Researcher: A leucine in one of the target's loops sits where both chains of the starting antibody meet it. The target is a DUF2188 domain-containing protein from Achromobacter, possibly just one domain of it.

Target: MIIEIFQRADNMWSFRRIALLGVQEDPGMYPSREAALAAARATYPGETVSEVDSTMDTPPQPHSD

Starting Fv, heavy chain (HC) and light chain (LC): VH: QVQLVQSGAEVKKPGSSVKVSCKASGGNFRRYRLSWVRQAPGQGLEWMGWIFPILGETNYAQKFQGRVIITADESSNTAYMELNSLKSEDTAVYYCAKGMLPIYRSSGPQYSLNLDIWGQGTMVTVSS VL: DIVLTQTPLSLPVSLGDQASISCRSSQSLVNSNGNTYLHWYLQKPGQSPKLLIYKVSNRDSGVPDRFSGSGSGTDFTLKISRVEAEDLGVYFCSQVNEGARETFGAGTKLELK

Predicted starting complex, target first:
């Protein structure tokens, strides 16, 4: 399981959980990187947290597109 | 649009090994689940295993455990499947295929876990 | 290991016929997250398999509405309301379990009488 923090288009910060059967974005929005990181660590203690570029976040896409 | 392009056909002797490559032409390779599925002549589809690069995980079908090695090179967007100790029964077309990326929802994560893009297949013939 | 049993293995049809293909699993396919990862693929002659239906009943983009999937638990059905020549080939059901392990049915060959 991997936890990612990222900056949104509105400049707020969010985190998400990537696991074998799904990706879940946490509903919280945070005003800073540090706030999102603290929230991610509180929600998933002991898990690896990585910062990523939000442009790497690929939404669900039809394969024919 | 993602395409998966596989290496060319191979003819092998029993007891040898084969390594088939699968290059993704776009998208976020790290986030793909890349599955390997084979099809013997006139037969159905048989799942061999997958690699999920972002999680650093592999998973192999029990039948192939100990003979198959699936790897990925993120710098070249290429996955590899190596099958060792080849037998005539391993004669098949070997496909790579990618799983759908996760679907985000405000109420929780959901995604389909299907194989939406398939490579063209690589014929591997094992004969004396 | 989840076994998927398809029936029939061969389905001869005339163009315009209705066709129905069954996929039965050895155990319930309902995931702990509430999803059922039961999919259908079509392999046309000389081609790679292509996704047709995902999660029981959802058509992939570009799949005609004459295709429908249904079922729950252990019993699933793919129906074609009016078979066209482009529909001929081998249909496979597949499943993905809690460990993301995949299995396929043996296939159903849809062919002309």
């Amino acid at each position: 399981m991997i936890i990612e923090i990222f900056q949104r288009a509105d400049n707020m910060w969010s985190f998400r959980r990537i696991a074998l059967l799904g990706v879940q974005e946490d509903p919280g929005m945070y005003p800073s990187r540090e706030a999102a990181l603290a929230a991610a660590r509180a929600t998933y203690p002991g898990e690896t947290v990585s910062e990523v570029d939000s442009t790497m976040d690929t939404p669900p896409q039809p394969h024919s597109d | 649009q993602v395409q998966l392009v596989q290496s060319g056909a191979e003819v092998k002797k029993p007891g040898s090994s084969v390594k088939v490559s699968c290059k993704a032409s776009g998208g976020n390779f790290r986030r793909y689940r890349l599955s390997w599925v084979r099809q013997a002549p006139g037969q159905g589809l048989e799942w061999m295993g997958w690699i999920f690069p972002i999680l650093g995980e592999t998973n192999y079908a029990q039948k192939f455990q100990g003979r198959v090695i699936i790897t990925a090179d993120e710098s070249s967007n290429t996955a590899y499947m190596e099958l060792n100790s080849l037998k005539s029964e391993d004669t098949a077309v070997y496909y790579c295929a990618k799983g759908m990326l996760p679907i985000y929802r405000s109420s929780g994560p959901q995604y389909s876990l299907n194989l939406d893009i398939w490579g063209q297949g690589t014929m591997v013939t094992v004969s004396s | 290991d989840i076994v998927l049993t398809q029936t029939p293995l061969s389905l001869p049809v005339s163009l315009g016929d209705q066709a129905s293909i069954s996929c039965r699993s050895s155990q319930s396919l309902v995931n702990s997250n509430g999803n059922t990862y039961l999919h259908w693929y079509l392999q046309k002659p000389g081609q790679s398999p292509k996704l047709l239906i995902y999660k029981v009943s959802n058509r992939d983009s570009g799949v005609p509405d004459r295709f429908s999937g249904s079922g729950s638990g252990t019993d699933f059905t793919l129906k074609i309301s009016r078979v066209e020549a482009e529909d001929l080939g081998v249909y496979f059901c597949s499943q993905v379990n809690e460990g993301a392990r995949e299995t396929f049915g043996a296939g159903t060959k849809l062919e002309l009488k």

Modeller: That is Leu20, which rests against HC Trp50, HC Phe52 and LC Ala100. Numbering is sequential along each chain, and residues without HC or LC belong to the target. All structures and binding changes here are computational predictions, not measurements.

Researcher: The first variant has glutamate in place of HC Leu55, which lies against Ile18 and Ala19, and phenylalanine in place of LC Asn33, which grazes Leu21. How does it compare?

Modeller: Predicted binding is weaker, and no reliable pose emerges. A charge probably suits that nonpolar strand poorly, though either mutation could be responsible.

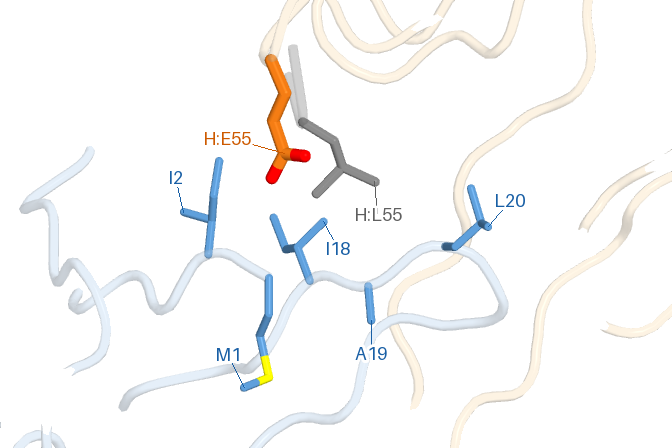
Glutamate in place of HC Leu55, overlaid on the earlier pose near Ile18, Ala19 and Leu20, with the old side chain gray, the new orange and target residues blue. Each close-up shows one of several predicted models, with close polar atoms joined by dashes; some don't hold up in repeat predictions, and the text doesn't count them.

Researcher: HC Arg31 forms a salt bridge with Glu4 but sits near the positive Arg16. What about tryptophan there, with leucine in place of HC Glu57, which brushes Leu20, and threonine in place of HC Asp116, which contacts His63?

Modeller: The set is predicted to be neutral. The tryptophan spreads over Arg16, Ile18, Val23 and Asp57 through Pro60, hydrogen bonding to Asp57 and the Thr58 backbone, while HC Arg30 pairs with Asp57. The leucine still only brushes Leu20, and the threonine leaves His63. Gains and losses may cancel.

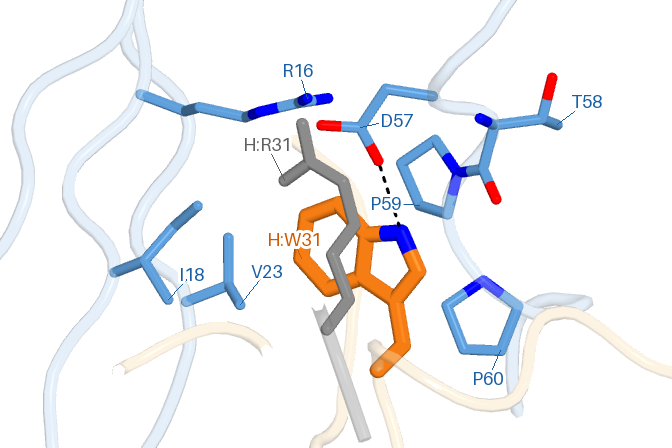
Tryptophan in place of HC Arg31, with Arg16, Ile18, Val23 and Asp57 through Pro60.

Researcher: And only asparagine in place of HC Asp116, the His63 neighbour?

Modeller: Computed binding stays about level. The His63 contact goes, and a backbone hydrogen bond appears between HC Tyr104 and Glu25. The charge seems dispensable.

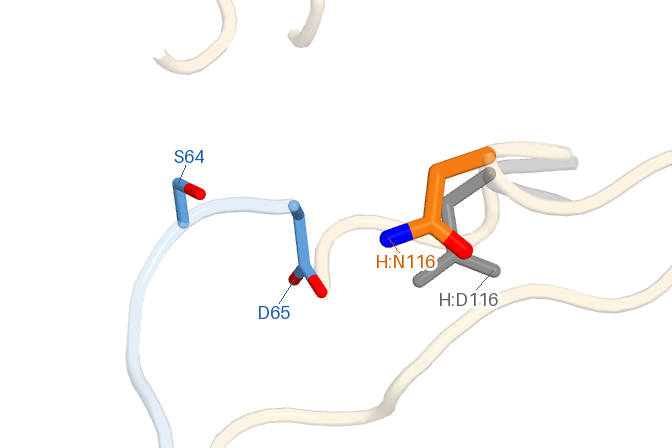
Asparagine in place of HC Asp116 near Ser64 and Asp65, with the old binder overlaid on the new pose.

Researcher: What about glycine in place of HC Asp116, removing that side chain altogether?

Modeller: Predicted affinity is again essentially unchanged, although the pose moves and the contact disappears. His63 apparently contributes little through this position. The starting design remains the current lead.

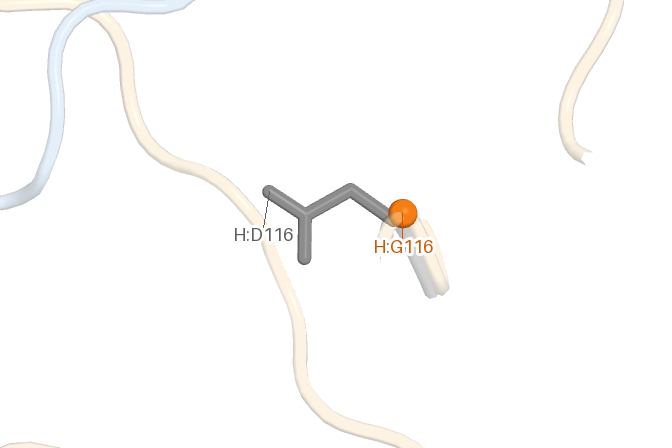
Glycine in place of HC Asp116, with the old binder overlaid on the new pose and no target residue within drawing range.

Researcher: Next is asparagine in place of both HC Arg105, which has no stable contact, and LC Gly99, which skims Leu20.

Modeller: Predicted binding is stronger, and this becomes the current lead. HC Asn105 hydrogen bonds to the Glu25 backbone, while LC Asn99 still just skims Leu20. HC Pro102 now meets Leu21 and Gly22, and HC Tyr111 bonds to the Gln61 backbone. A short amide may help seat HC CDR3 along the strand, but the mutations are not separated.

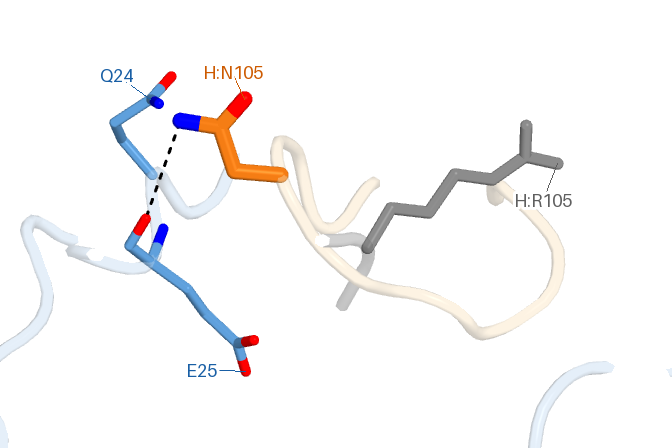
Asparagine in place of HC Arg105, with Gln24 and Glu25.

Researcher: HC Arg31 now bridges Glu4 and Asp57. Suppose lysine replaces it, with aspartate in place of both LC Asn31 and LC Asn99, which lightly touch Leu21 and Leu20 respectively?

Modeller: Computed binding goes down. The lysine keeps Glu4 and touches Ile18 and Met56, but loses Asp57. Neither aspartate holds a contact, the pose shifts, and HC CDR3 loses contacts with Leu21, Pro60 and Gln61. Lysine may span the acids less well, or the new charges may be unwelcome beside leucines.

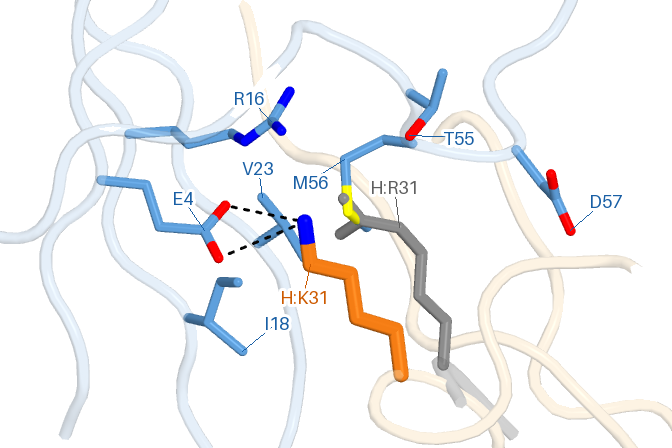
Lysine in place of HC Arg31, with Glu4, Arg16, Ile18, Met56 and Asp57.

Researcher: Take histidine in place of HC Arg30, methionine in place of HC Ile54 and isoleucine in place of HC Leu55. The arginine pairs with Glu4 and Asp57, and the other two cover Ile18, with the leucine also reaching Ile2 and Ala19.

Modeller: That is predicted to be deleterious, and the binder has no dependable placement. Weakening the charge pairing or reshaping the nonpolar contact could each account for it.

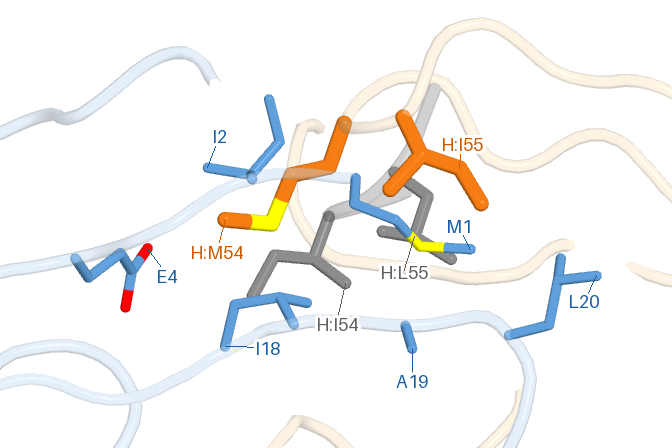
Isoleucine in place of HC Leu55 and methionine in place of HC Ile54, with Ile2, Ile18 and Ala19.

Researcher: HC Ser112 makes no lasting contact. What does phenylalanine in its place do?

Modeller: Predicted affinity decreases. The ring only grazes Pro62, while the pose shifts and HC CDR3 loses contacts with Leu21 and Glu25. The bulk probably displaces the loop.

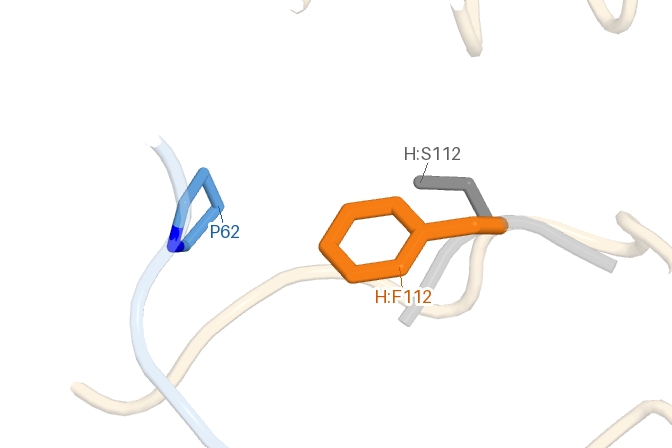
Phenylalanine in place of HC Ser112 near Pro62, with the old binder overlaid on the new pose.

Researcher: Consider tyrosine in place of HC Ile103, aspartate in place of HC Tyr111 and glutamate in place of HC Leu113. The old residues touch, respectively, Glu25 and Pro59, Gln61 through His63, and Leu21.

Modeller: Predicted affinity increases, making this the current lead. HC Tyr103 hydrogen bonds to Arg16 and Glu25 and lies against Val23, Thr58 and Pro59. HC Asp111 lets go of the target, and HC Glu113 moves to Pro59 and Pro60. Leu21 trades its earlier HC CDR3 partners for HC Leu101 and LC Tyr37. Tyrosine plausibly suits this mixed charged and nonpolar patch, though this variant cannot assign the credit.

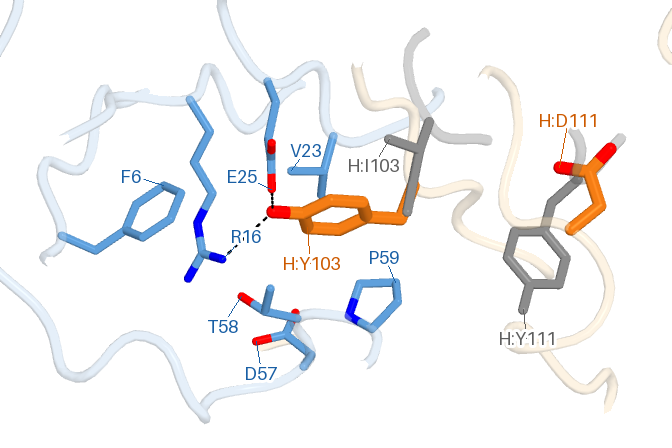
Tyrosine in place of HC Ile103 and aspartate in place of HC Tyr111, with Arg16, Val23, Glu25 and Pro59.

Researcher: What about isoleucine in place of HC Tyr103, that partner of Arg16 and Glu25, with lysine in place of HC Glu57, at the fringe of Met1 and Leu20, and proline in place of LC Arg101, which has no regular contact?

Modeller: Predicted binding is much weaker, with no trustworthy pose. Losing the tyrosine's hydrogen bonds is one candidate cause, but the charge reversal or the proline could contribute.

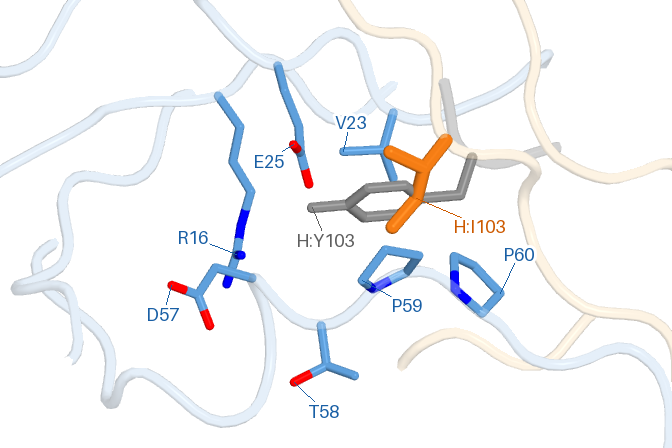
Isoleucine in place of HC Tyr103, with Arg16, Val23, Glu25 and Pro59.

Researcher: HC Leu55 now covers Met1, Ile2 and Ile18 through Leu20. HC Leu101 touches Leu21 and Gly22, and HC Pro102 makes a backbone hydrogen bond with Val23. What follows from isoleucine in place of HC Leu55 and methionine in place of the other two?

Modeller: Computed binding goes down. The isoleucine retains only Ile18 and Ala19, and HC Met101 only Gly22. HC Met102 keeps the backbone bond, but HC Tyr103 loses its hydrogen bonds. Leucine's shape seems to cover these nonpolar patches more fully, though the causes are entangled.

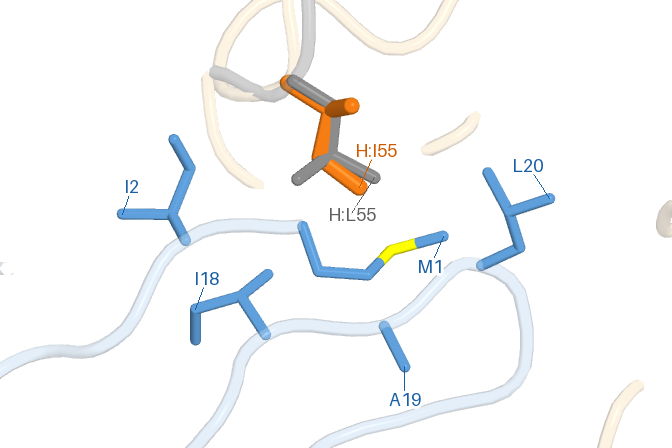
Isoleucine in place of HC Leu55, with Met1, Ile2, Ile18, Ala19 and Leu20.

Researcher: And just leucine in place of HC Pro102, the backbone partner of Val23?

Modeller: That is predicted to be strongly deleterious. The backbone bond dwindles to a faint touch, HC Leu101 leaves Leu21, and HC Tyr103 leaves Arg16. Proline's restricted backbone probably holds its neighbours in position.

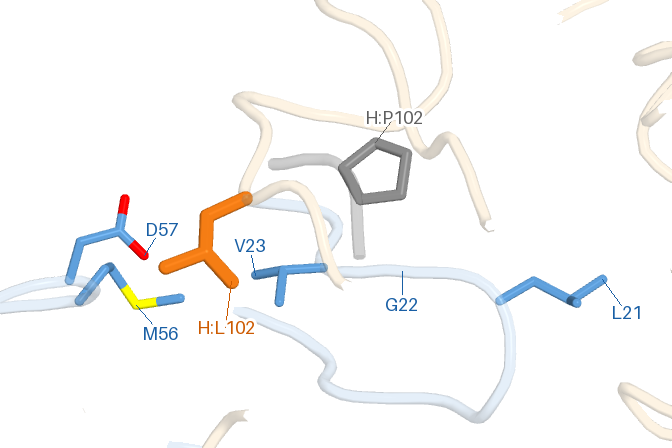
Leucine in place of HC Pro102, with Leu21, Gly22 and Val23.

Researcher: HC Met100 has no persistent target contact in the current lead. How does tyrosine in its place fare?

Modeller: It is predicted to be beneficial and is carried forward. The tyrosine has no persistent contact either, so the contacts do not explain the gain. Support for the loop is only a guess.

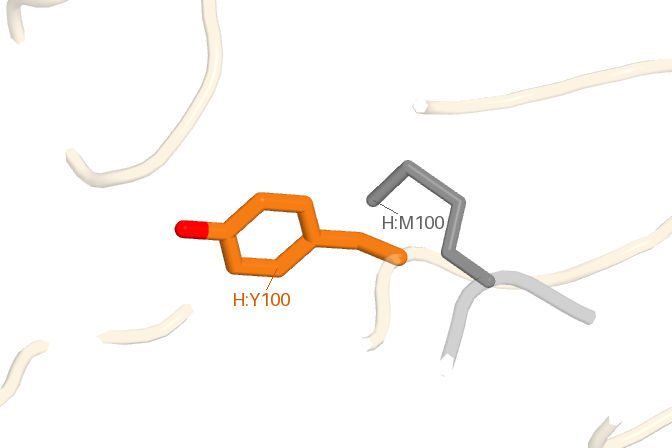
Tyrosine in place of HC Met100, with no target residue near enough to show.

Researcher: What about methionine in place of HC Phe52, which rests on Leu20?

Modeller: Predicted affinity decreases sharply. The methionine still touches Leu20, but Leu21 loses HC Leu101 and LC Tyr37, with the former now reaching Val23. A rigid ring may position the target's leucine pair in a way a flexible side chain cannot.

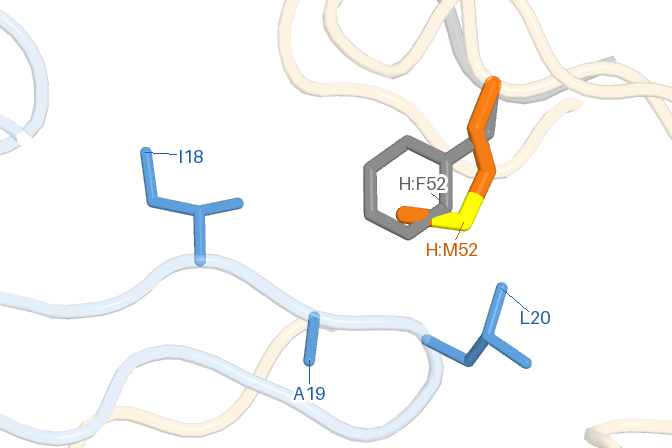
Methionine in place of HC Phe52, with Ile18, Ala19 and Leu20.

Researcher: Take proline in place of HC Arg31, which bridges Glu4 and Asp57, lysine in place of HC Asn105, which lies against Glu25, and glutamine in place of LC Asn97, which grazes Leu21.

Modeller: Predicted binding is weaker. The proline touches only Pro59, which HC Tyr103 exchanges for Pro62. The lysine stays against Glu25 without a salt bridge, and the glutamine still grazes Leu21. Losing arginine's charge pairing with little packing in return is a plausible cause, though not an isolated one.

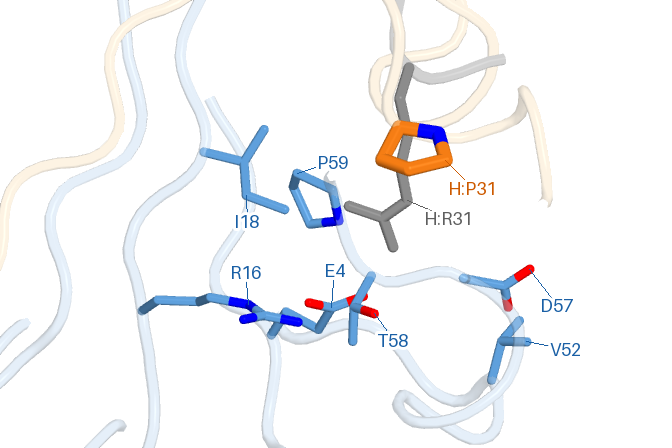
Proline in place of HC Arg31, with Glu4, Arg16, Asp57 and Pro59.

Researcher: HC Tyr103 hydrogen bonds to Arg16 and Glu25. What happens with phenylalanine in its place?

Modeller: Computed binding goes down steeply. The ring stays against Val23, Glu25 and Pro59, but the hydrogen bonds and the Arg16 contact vanish, and HC Asn105 leaves Glu25. Only a hydroxyl has been removed, so it appears central to engaging these charged residues.

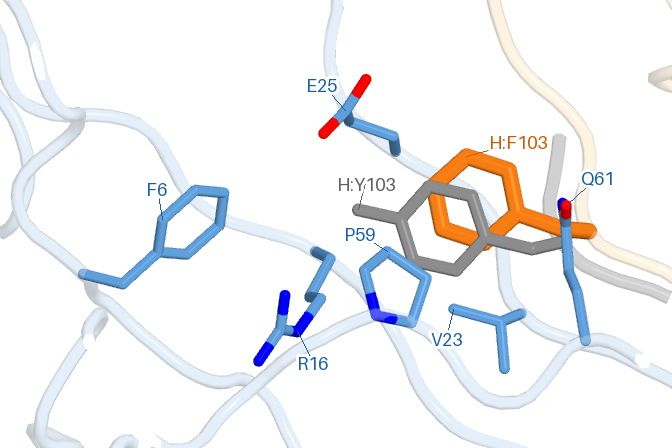
Phenylalanine in place of HC Tyr103, with Arg16, Val23, Glu25 and Pro59.

Researcher: Now combine isoleucine in place of HC Tyr103 and lysine in place of HC Glu57, whose contacts are as before, with glycine in place of LC Ala100, which sits against Leu20.

Modeller: Predicted binding is far weaker. The isoleucine keeps only Glu25 and Pro59, the lysine holds nothing, and the glycine merely skims Leu20 and Leu21. The pose moves, pulling HC Leu55 off Leu20 and HC Leu101 off Leu21. This fits a need for the hydroxyl, although the other mutations may add to the loss.

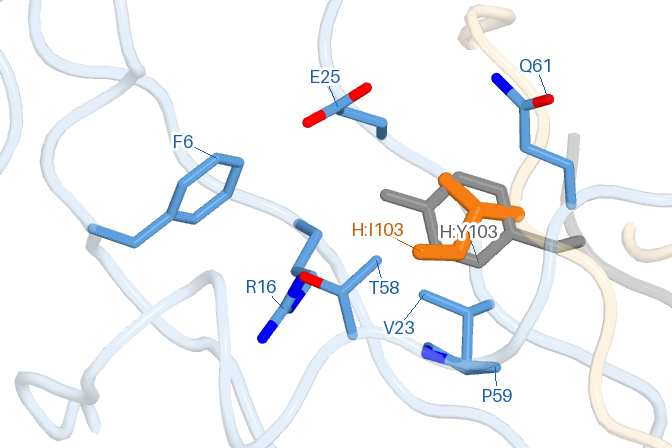
Isoleucine in place of HC Tyr103, with Arg16, Val23, Glu25 and Pro59.

Researcher: Which design is best overall?

Modeller: The current lead, carrying HC Tyr100, Tyr103, Asn105, Asp111 and Glu113, plus LC Asn99. Its predicted binding is far stronger than the starting design's, with moderate confidence in the interface.

Final Fv: VH: QVQLVQSGAEVKKPGSSVKVSCKASGGNFRRYRLSWVRQAPGQGLEWMGWIFPILGETNYAQKFQGRVIITADESSNTAYMELNSLKSEDTAVYYCAKGYLPYYNSSGPQDSENLDIWGQGTMVTVSS VL: DIVLTQTPLSLPVSLGDQASISCRSSQSLVNSNGNTYLHWYLQKPGQSPKLLIYKVSNRDSGVPDRFSGSGSGTDFTLKISRVEAEDLGVYFCSQVNENARETFGAGTKLELK

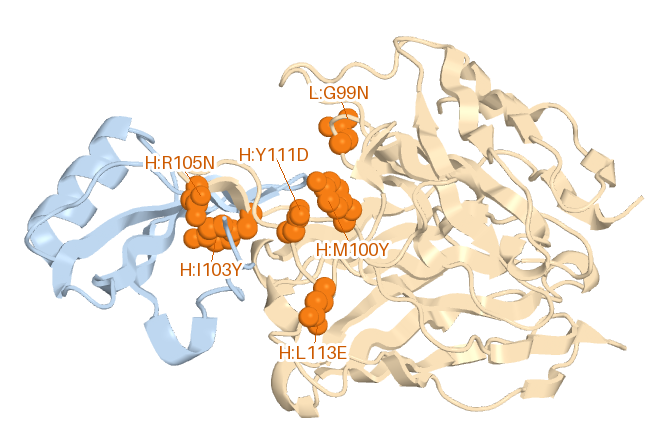
The whole final complex, with the target pale blue, the binder pale orange and side chains that differ from the start as orange spheres.

Researcher: So what does this target want from a binder?

Modeller: The predictions favor a nonpolar cradle for Leu20 and Leu21, built from HC Trp50, an aromatic ring at HC 52, HC Leu101, LC Tyr37 and LC Ala100. HC Ile54 and HC Leu55 extend it over Ile2 and Ile18.

They also favor backbone pairing with Val23 and Glu25 through HC Pro102 and HC Tyr104, with tyrosine at HC 103 bonding to Arg16 and Glu25. The best design keeps arginine at HC 31 for Glu4 and Asp57 and a short amide at HC 105. Tyrosine is preferred to methionine at HC 100, while HC 116 tolerates change.

The clearest things to avoid are removing the HC Tyr103 hydroxyl, putting leucine in place of HC Pro102 or methionine in place of HC Phe52, and adding a bulky ring at HC 112. New charges beside the nonpolar patch also look unfavorable, though that evidence comes only from combined mutations.